Shaping a small helical binder against a DUF2141 protein

Our starting design is a 69-residue minibinder with three helices, set against a DUF2141 domain-containing protein from Bacteroidota.

Target: MSIKILGIKEVKGIIQVGIYNEKDAFPKKGREYRVEYFMVTSKETTVTIENLAHDEYSIALYHDLNSDGECNLNFISIPKEPYGFSNNVKPVLSAPSFERTKFALNSNRTIQIKLID

Starting binder: NKEREERMKKLREAFEKKLEDPDFDPEDEGQVEWFVWRHQNYPKDAEEYDEAEAELKAMAKAEAEKRRQ

The predicted pose of the binder on its target:
């Protein structure tokens, strides 16, 4: 499958793609079914995920602008790193649910995810 | 290790400030979980993530209990 990533504002760093197939794991970092990493080389980026079985999945991704994977060591309030979820679910106050973000993968397909901040 | 402890200390300090935000509801576990997700970019260690989430939920419960008394 492929993911067309929209709303990239800066051509730098990496996009971390978290793929989940379990409700209780989503969207916890470290409990992904699969994690994929892609360098950002243009504002129009499509990434390919290979060898993904037919199943229901949710995707959480974020744009790591400094590529170090570290929490900002300065005073922490709200991270400014862009993020996105499958079905383009927009969180307001709470993490999105697996049920709202899930999609079926039953053939090769391309989905679109828009980064927000 | 020392790096893990330093990350947890900074996360705790940021959350203490978030608890002062009048729009933040410490009784809404979803808001606590969202805070953790937005601030816990490192590492990709499920144990550290779960520990951070549990600790911040405990801090939120203590704050909610104080407000009831």

In the binder's second helix, Trp34 and Trp37 rest against the target's strand residues Tyr83 and Phe85 and nearby loops. The third helix lies along the target loop from Lys28 to Arg31, and the first touches target Leu73 and Ile76. All structures and binding changes here are computed, and none is confirmed by measurement. Substitutions are always in the binder, and each design is built on and compared with the best design so far.

What does p.His39Asn + p.Tyr42Phe do, given that His39 rests on target Ile78, and Tyr42 on target Gly69 and Glu70? The predicted effect is neutral, and we keep the starting design. Asn39 finds no lasting partner and Phe42 only grazes target Asn72, so the original contacts seem to contribute little.

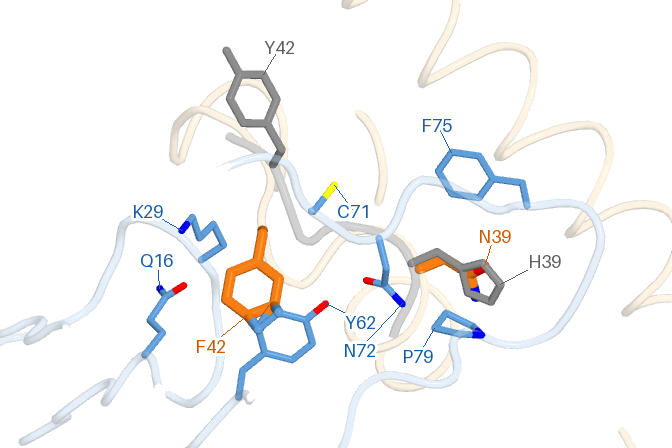
Around p.His39Asn + p.Tyr42Phe, old side chains are gray, new ones orange, and target residues, including Asn72, Phe75 and Pro79, blue. Throughout, dashed lines are the polar contacts of just the one model drawn; the text follows the consensus of the predictions, so the two can differ.

Gln31 leans on target Leu93, so how does p.Gln31Glu fare? It performs about equally in silico and is not kept. The binder shifts, but the similarly sized glutamate still meets Leu93, suggesting that this contact tolerates a charge.

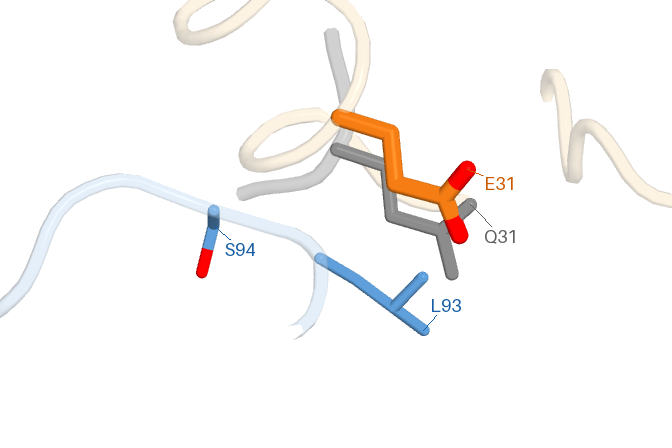
The site of p.Gln31Glu, with target Leu93 and Ser94.

Arg38 hydrogen-bonds to the backbone of target Glu81 and lies against target Tyr83, while Pro43 has no steady partner. What follows from p.Arg38Glu + p.Pro43Val? This is expected to be a stronger binder and becomes the best design so far. The binder repositions, Glu38 forms a salt bridge with target Lys80, and the backbone of Val43 hydrogen-bonds to target Lys29. Either could help, and we cannot separate them.

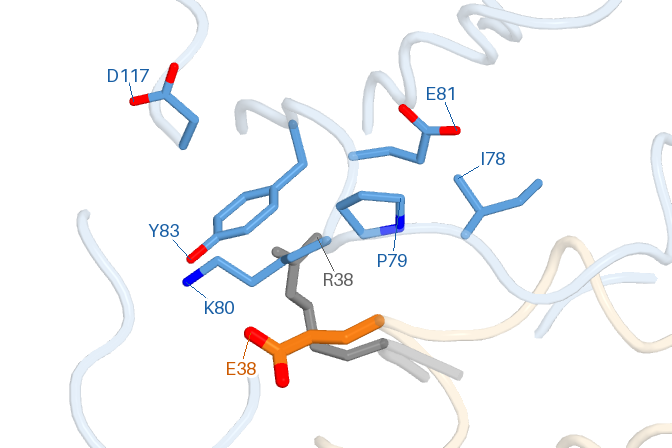
A view of p.Arg38Glu near target Lys80, Glu81 and Tyr83.

What about p.Gly30Leu + p.Asn41Arg, where the binder's Gly30 skims target Leu93 and Ser94, and Asn41 now sits against target Tyr62? The predicted effect is positive, and both are carried forward. Arg41 makes a salt bridge with target Glu81 and a backbone hydrogen bond to Tyr62. Leu30 adds no contact, although leucine generally supports a helix better than glycine, so either substitution may contribute.

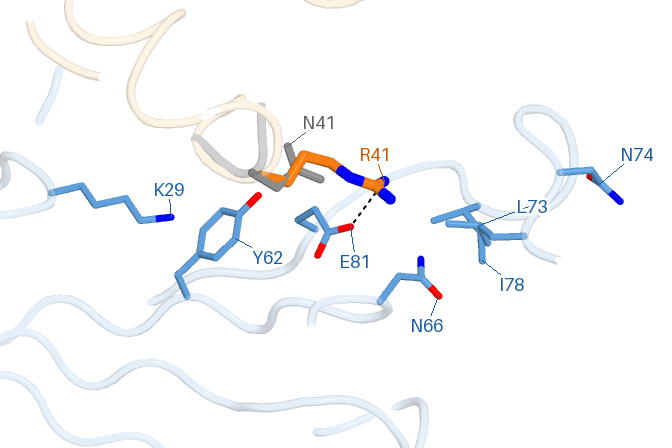
Here p.Asn41Arg appears with target Tyr62, Asn66 and Glu81.

Asp23 hardly reaches target Leu93, and Glu38 now only brushes target Tyr62 and Tyr83. How does p.Asp23Gln + p.Glu38Pro turn out? It underperforms badly in silico and is dropped. Gln23 has no stable contact, while Pro38 meets target Lys80 and Tyr83. Proline lacks the backbone NH that a helix uses, so it may strain this one, but it is not tested alone.

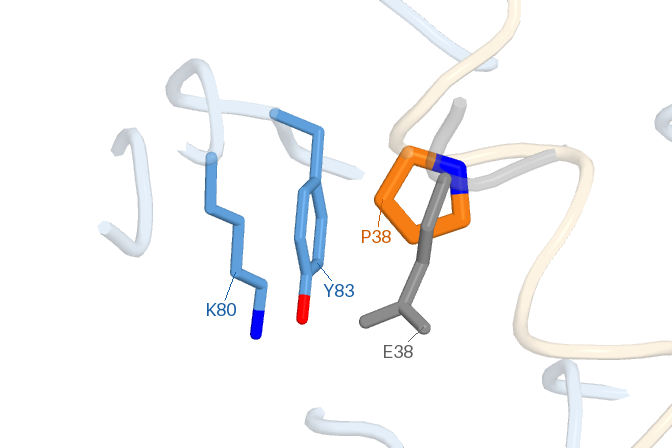
The substitution p.Glu38Pro beside target Lys80 and Tyr83.

What if p.Glu38Arg + p.Arg41Pro replaces both the lightly engaged Glu38 and the arginine paired with target Glu81? Predicted binding is about unchanged, and neither is adopted. Arg38 hydrogen-bonds to the backbone of target Pro79 and touches target Tyr83, while Pro41 settles against target Tyr62 and Ile78. These contacts may offset the lost salt bridge, which appears dispensable in this combination.

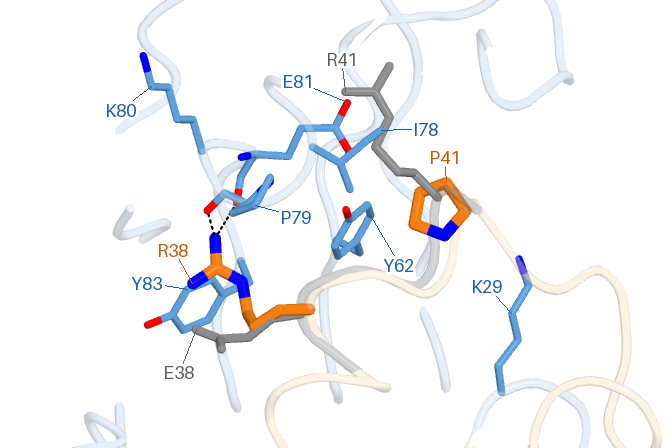
The pair p.Glu38Arg + p.Arg41Pro among target Tyr62, Ile78, Pro79 and Tyr83.

Gln40 hydrogen-bonds to target Gln16 and, through backbone, to target Lys29, and lies against Lys29 and target Tyr62. With Arg41 still paired to target Glu81, what does p.Gln40Glu + p.Arg41Thr bring? We expect a much weaker binder and leave it behind. Glu40 gains a salt bridge with target Lys80 but loses Gln16 and Tyr62, and Thr41 gives up Glu81 for glancing contacts. The new charge pair apparently cannot cover the combined losses.

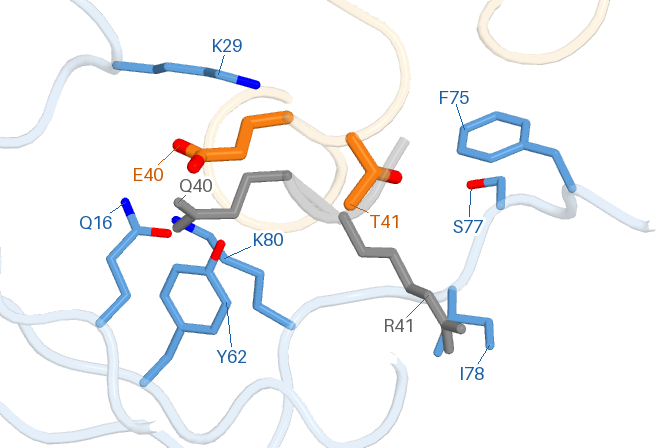
A close view of p.Gln40Glu + p.Arg41Thr with target Gln16, Lys29, Tyr62 and Lys80.

Trp34 spans target Tyr83, Phe85, Pro91, Leu93, Ser94 and Ala95. What happens with p.Trp34Asn? The predicted effect is strongly negative, so tryptophan stays. The binder can no longer be placed reliably on the target, probably because a small polar amide cannot cover this broad, largely nonpolar surface.

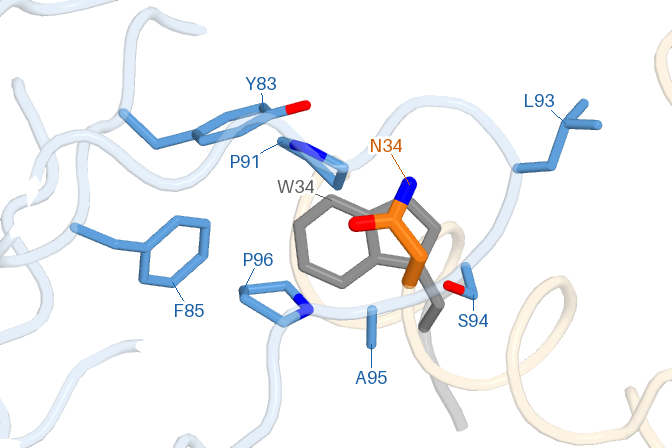
The setting of p.Trp34Asn, including target Tyr83, Phe85, Pro91 and Leu93.

And p.Leu30Gly + p.Gln40Pro, which changes a slight touch on target Leu93 and Ser94 along with the link to target Gln16, Lys29 and Tyr62? This design underperforms by a wide margin in silico and is discarded. No convincing bound arrangement emerges. Glycine was tolerated here earlier, so suspicion falls on proline, which removes the glutamine amide and constrains the backbone, though the pair cannot prove it.

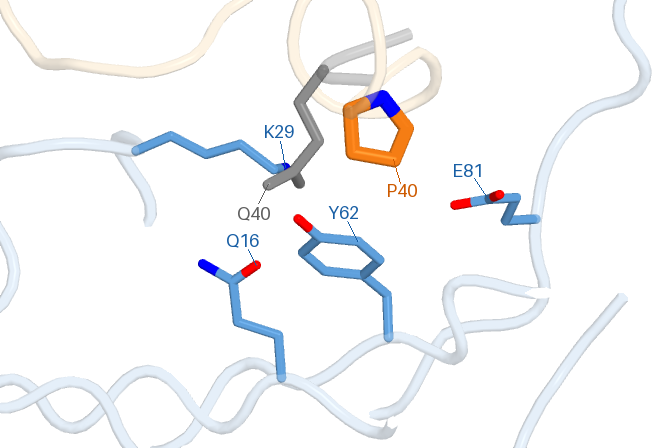
Shown is p.Gln40Pro with target Gln16, Lys29, Tyr62 and Glu81.

What comes of p.Gln31Arg, at the residue resting on target Leu93? The predicted effect is neutral, and glutamine remains. Arginine touches Leu93 too. Since neither charge makes a clear difference, the contact probably uses the carbon stem that glutamine, glutamate and arginine share.

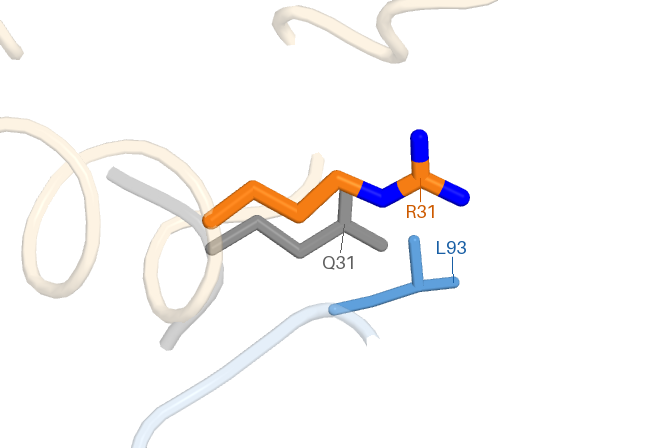
The substitution p.Gln31Arg next to target Leu93.

Glu38 still makes only faint contact with target Tyr62 and Tyr83, so what does p.Glu38Leu do? It outperforms in silico and becomes the best design so far. Leu38 sits against Tyr83, and a nonpolar, helix-friendly side chain plausibly suits that ring better than a carboxylate that has lost its salt bridge.

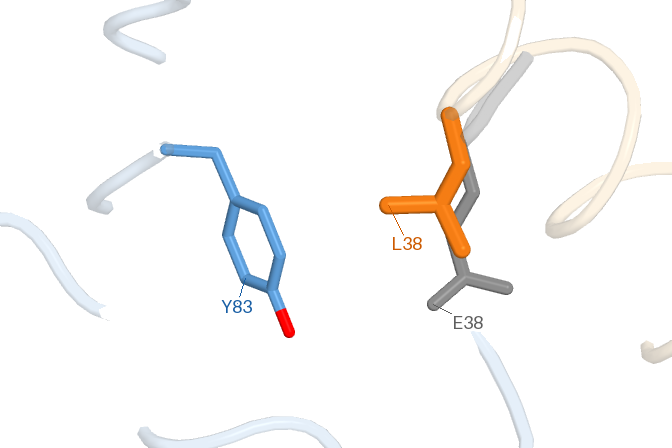
A view of p.Glu38Leu with target Tyr83.

In the third helix, Tyr49 lies along target Lys28 and Lys29, and Asp50 forms a salt bridge with target Arg31. How does p.Tyr49Arg + p.Asp50Glu compare? It is expected to be a far weaker binder and is not retained. Arg49 hydrogen-bonds to the backbone of Lys29, but Glu50 has no steady partner, the binder shifts, and Gln40 loses target Gln16 and Lys29. The disturbance thus seems to spread to the second helix.

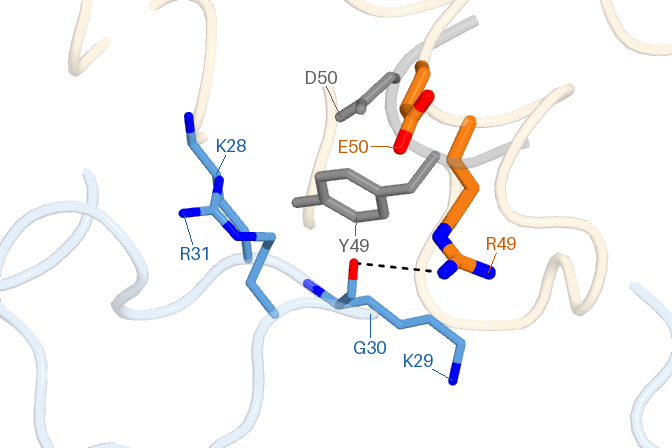
The pair p.Tyr49Arg + p.Asp50Glu by target Lys28, Lys29, Gly30 and Arg31.

What does p.Tyr49Arg do by itself, replacing the ring beside those target lysines while Asp50 stays? The predicted effect is sharply negative, and tyrosine is kept. No dependable placement is found, so this substitution is enough to cause a large predicted loss. A ring can lie along lysine's carbon chain, whereas arginine likely brings unwelcome charge to an already positive loop.

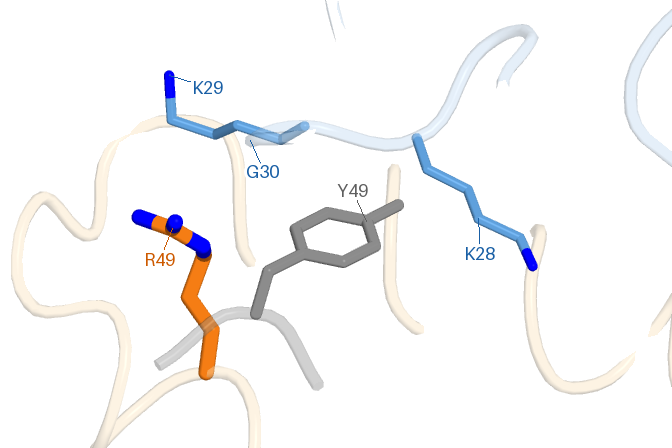
Here p.Tyr49Arg is drawn with target Lys28, Lys29 and Gly30.

Trp34 covers the target patch around Tyr83 and Phe85, and Asp45 just grazes target Lys29. Where does p.Trp34His + p.Asp45Ala take us? It underperforms heavily in silico and is set aside, with the binder's position left uncertain. Histidine is aromatic but smaller and more polar than tryptophan, so the asparagine result makes it the likelier cause, although Ala45 may contribute.

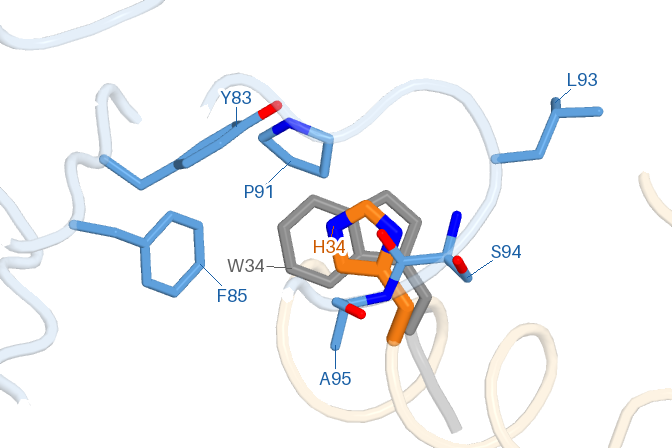
The site of p.Trp34His, with target Tyr83, Phe85, Pro91 and Ala95.

How about p.Gln40Tyr, at the residue linking target Gln16, Lys29 and Tyr62? We expect a much weaker binder, so glutamine stays. Tyr40 keeps the backbone bond to Lys29 and contact with Tyr62, and hydrogen-bonds to target Glu81, but loses Gln16 and the packing against Lys29. Neither glutamate nor tyrosine keeps the Gln16 bond, which suggests that glutamine's size and amide suit this site.

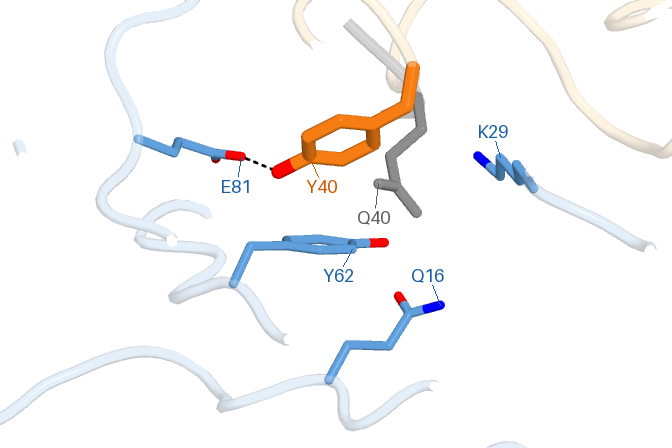
The substitution p.Gln40Tyr among target Gln16, Lys29, Tyr62 and Glu81.

Leu38 rests on target Tyr83, so what is the effect of p.Leu38Arg? The two designs are about level in silico, and leucine is retained. Arg38 also meets Tyr83, while touching target Pro79 and hydrogen-bonding to its backbone. Its long stem may stand in for leucine against the ring.

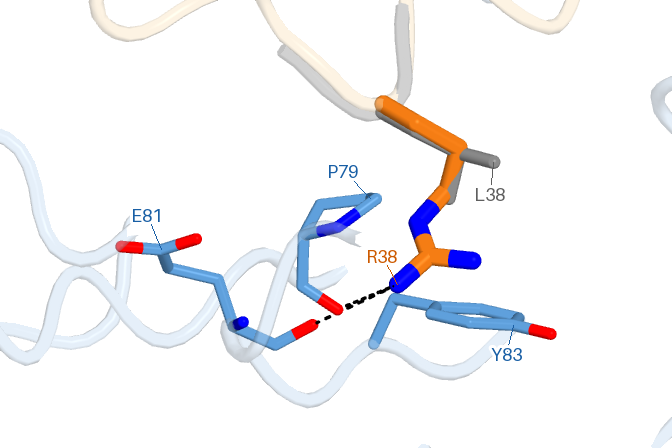
A close view of p.Leu38Arg with target Pro79, Glu81 and Tyr83.

The best design overall carries p.Gly30Leu + p.Arg38Leu + p.Asn41Arg + p.Pro43Val. It is expected to be a much stronger binder than the starting design, and its interface is modelled with confidence.

Final binder: NKEREERMKKLREAFEKKLEDPDFDPEDELQVEWFVWLHQRYVKDAEEYDEAEAELKAMAKAEAEKRRQ

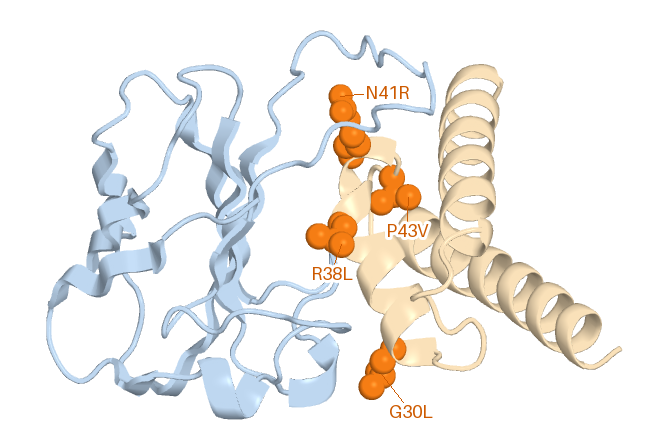
The whole final complex, with the target pale blue, the binder pale orange, and side chains that differ from the start as orange spheres.

So what does this target want? The predictions favor a large aromatic, tryptophan, at binder position 34 over target Tyr83 and Phe85, glutamine at 40 reaching target Gln16, and tyrosine at 49 along target Lys28 and Lys29. Position 38 does well with leucine or arginine against target Tyr83. Arg41, paired with target Glu81, and Val43, bonded through backbone to target Lys29, accompany predicted gains, though neither is tested alone. Binder Trp37 and the salt bridges from binder Asp50 and Glu53 to target Arg31 and Lys28 also persist, without individual tests. Position 31 accepts either charge, and 39 and 42 appear tolerant.

The predictions argue against small polar residues at 34, arginine at 49 and tyrosine at 40 and, less certainly, against glutamate at 40 or proline at 38 or 40.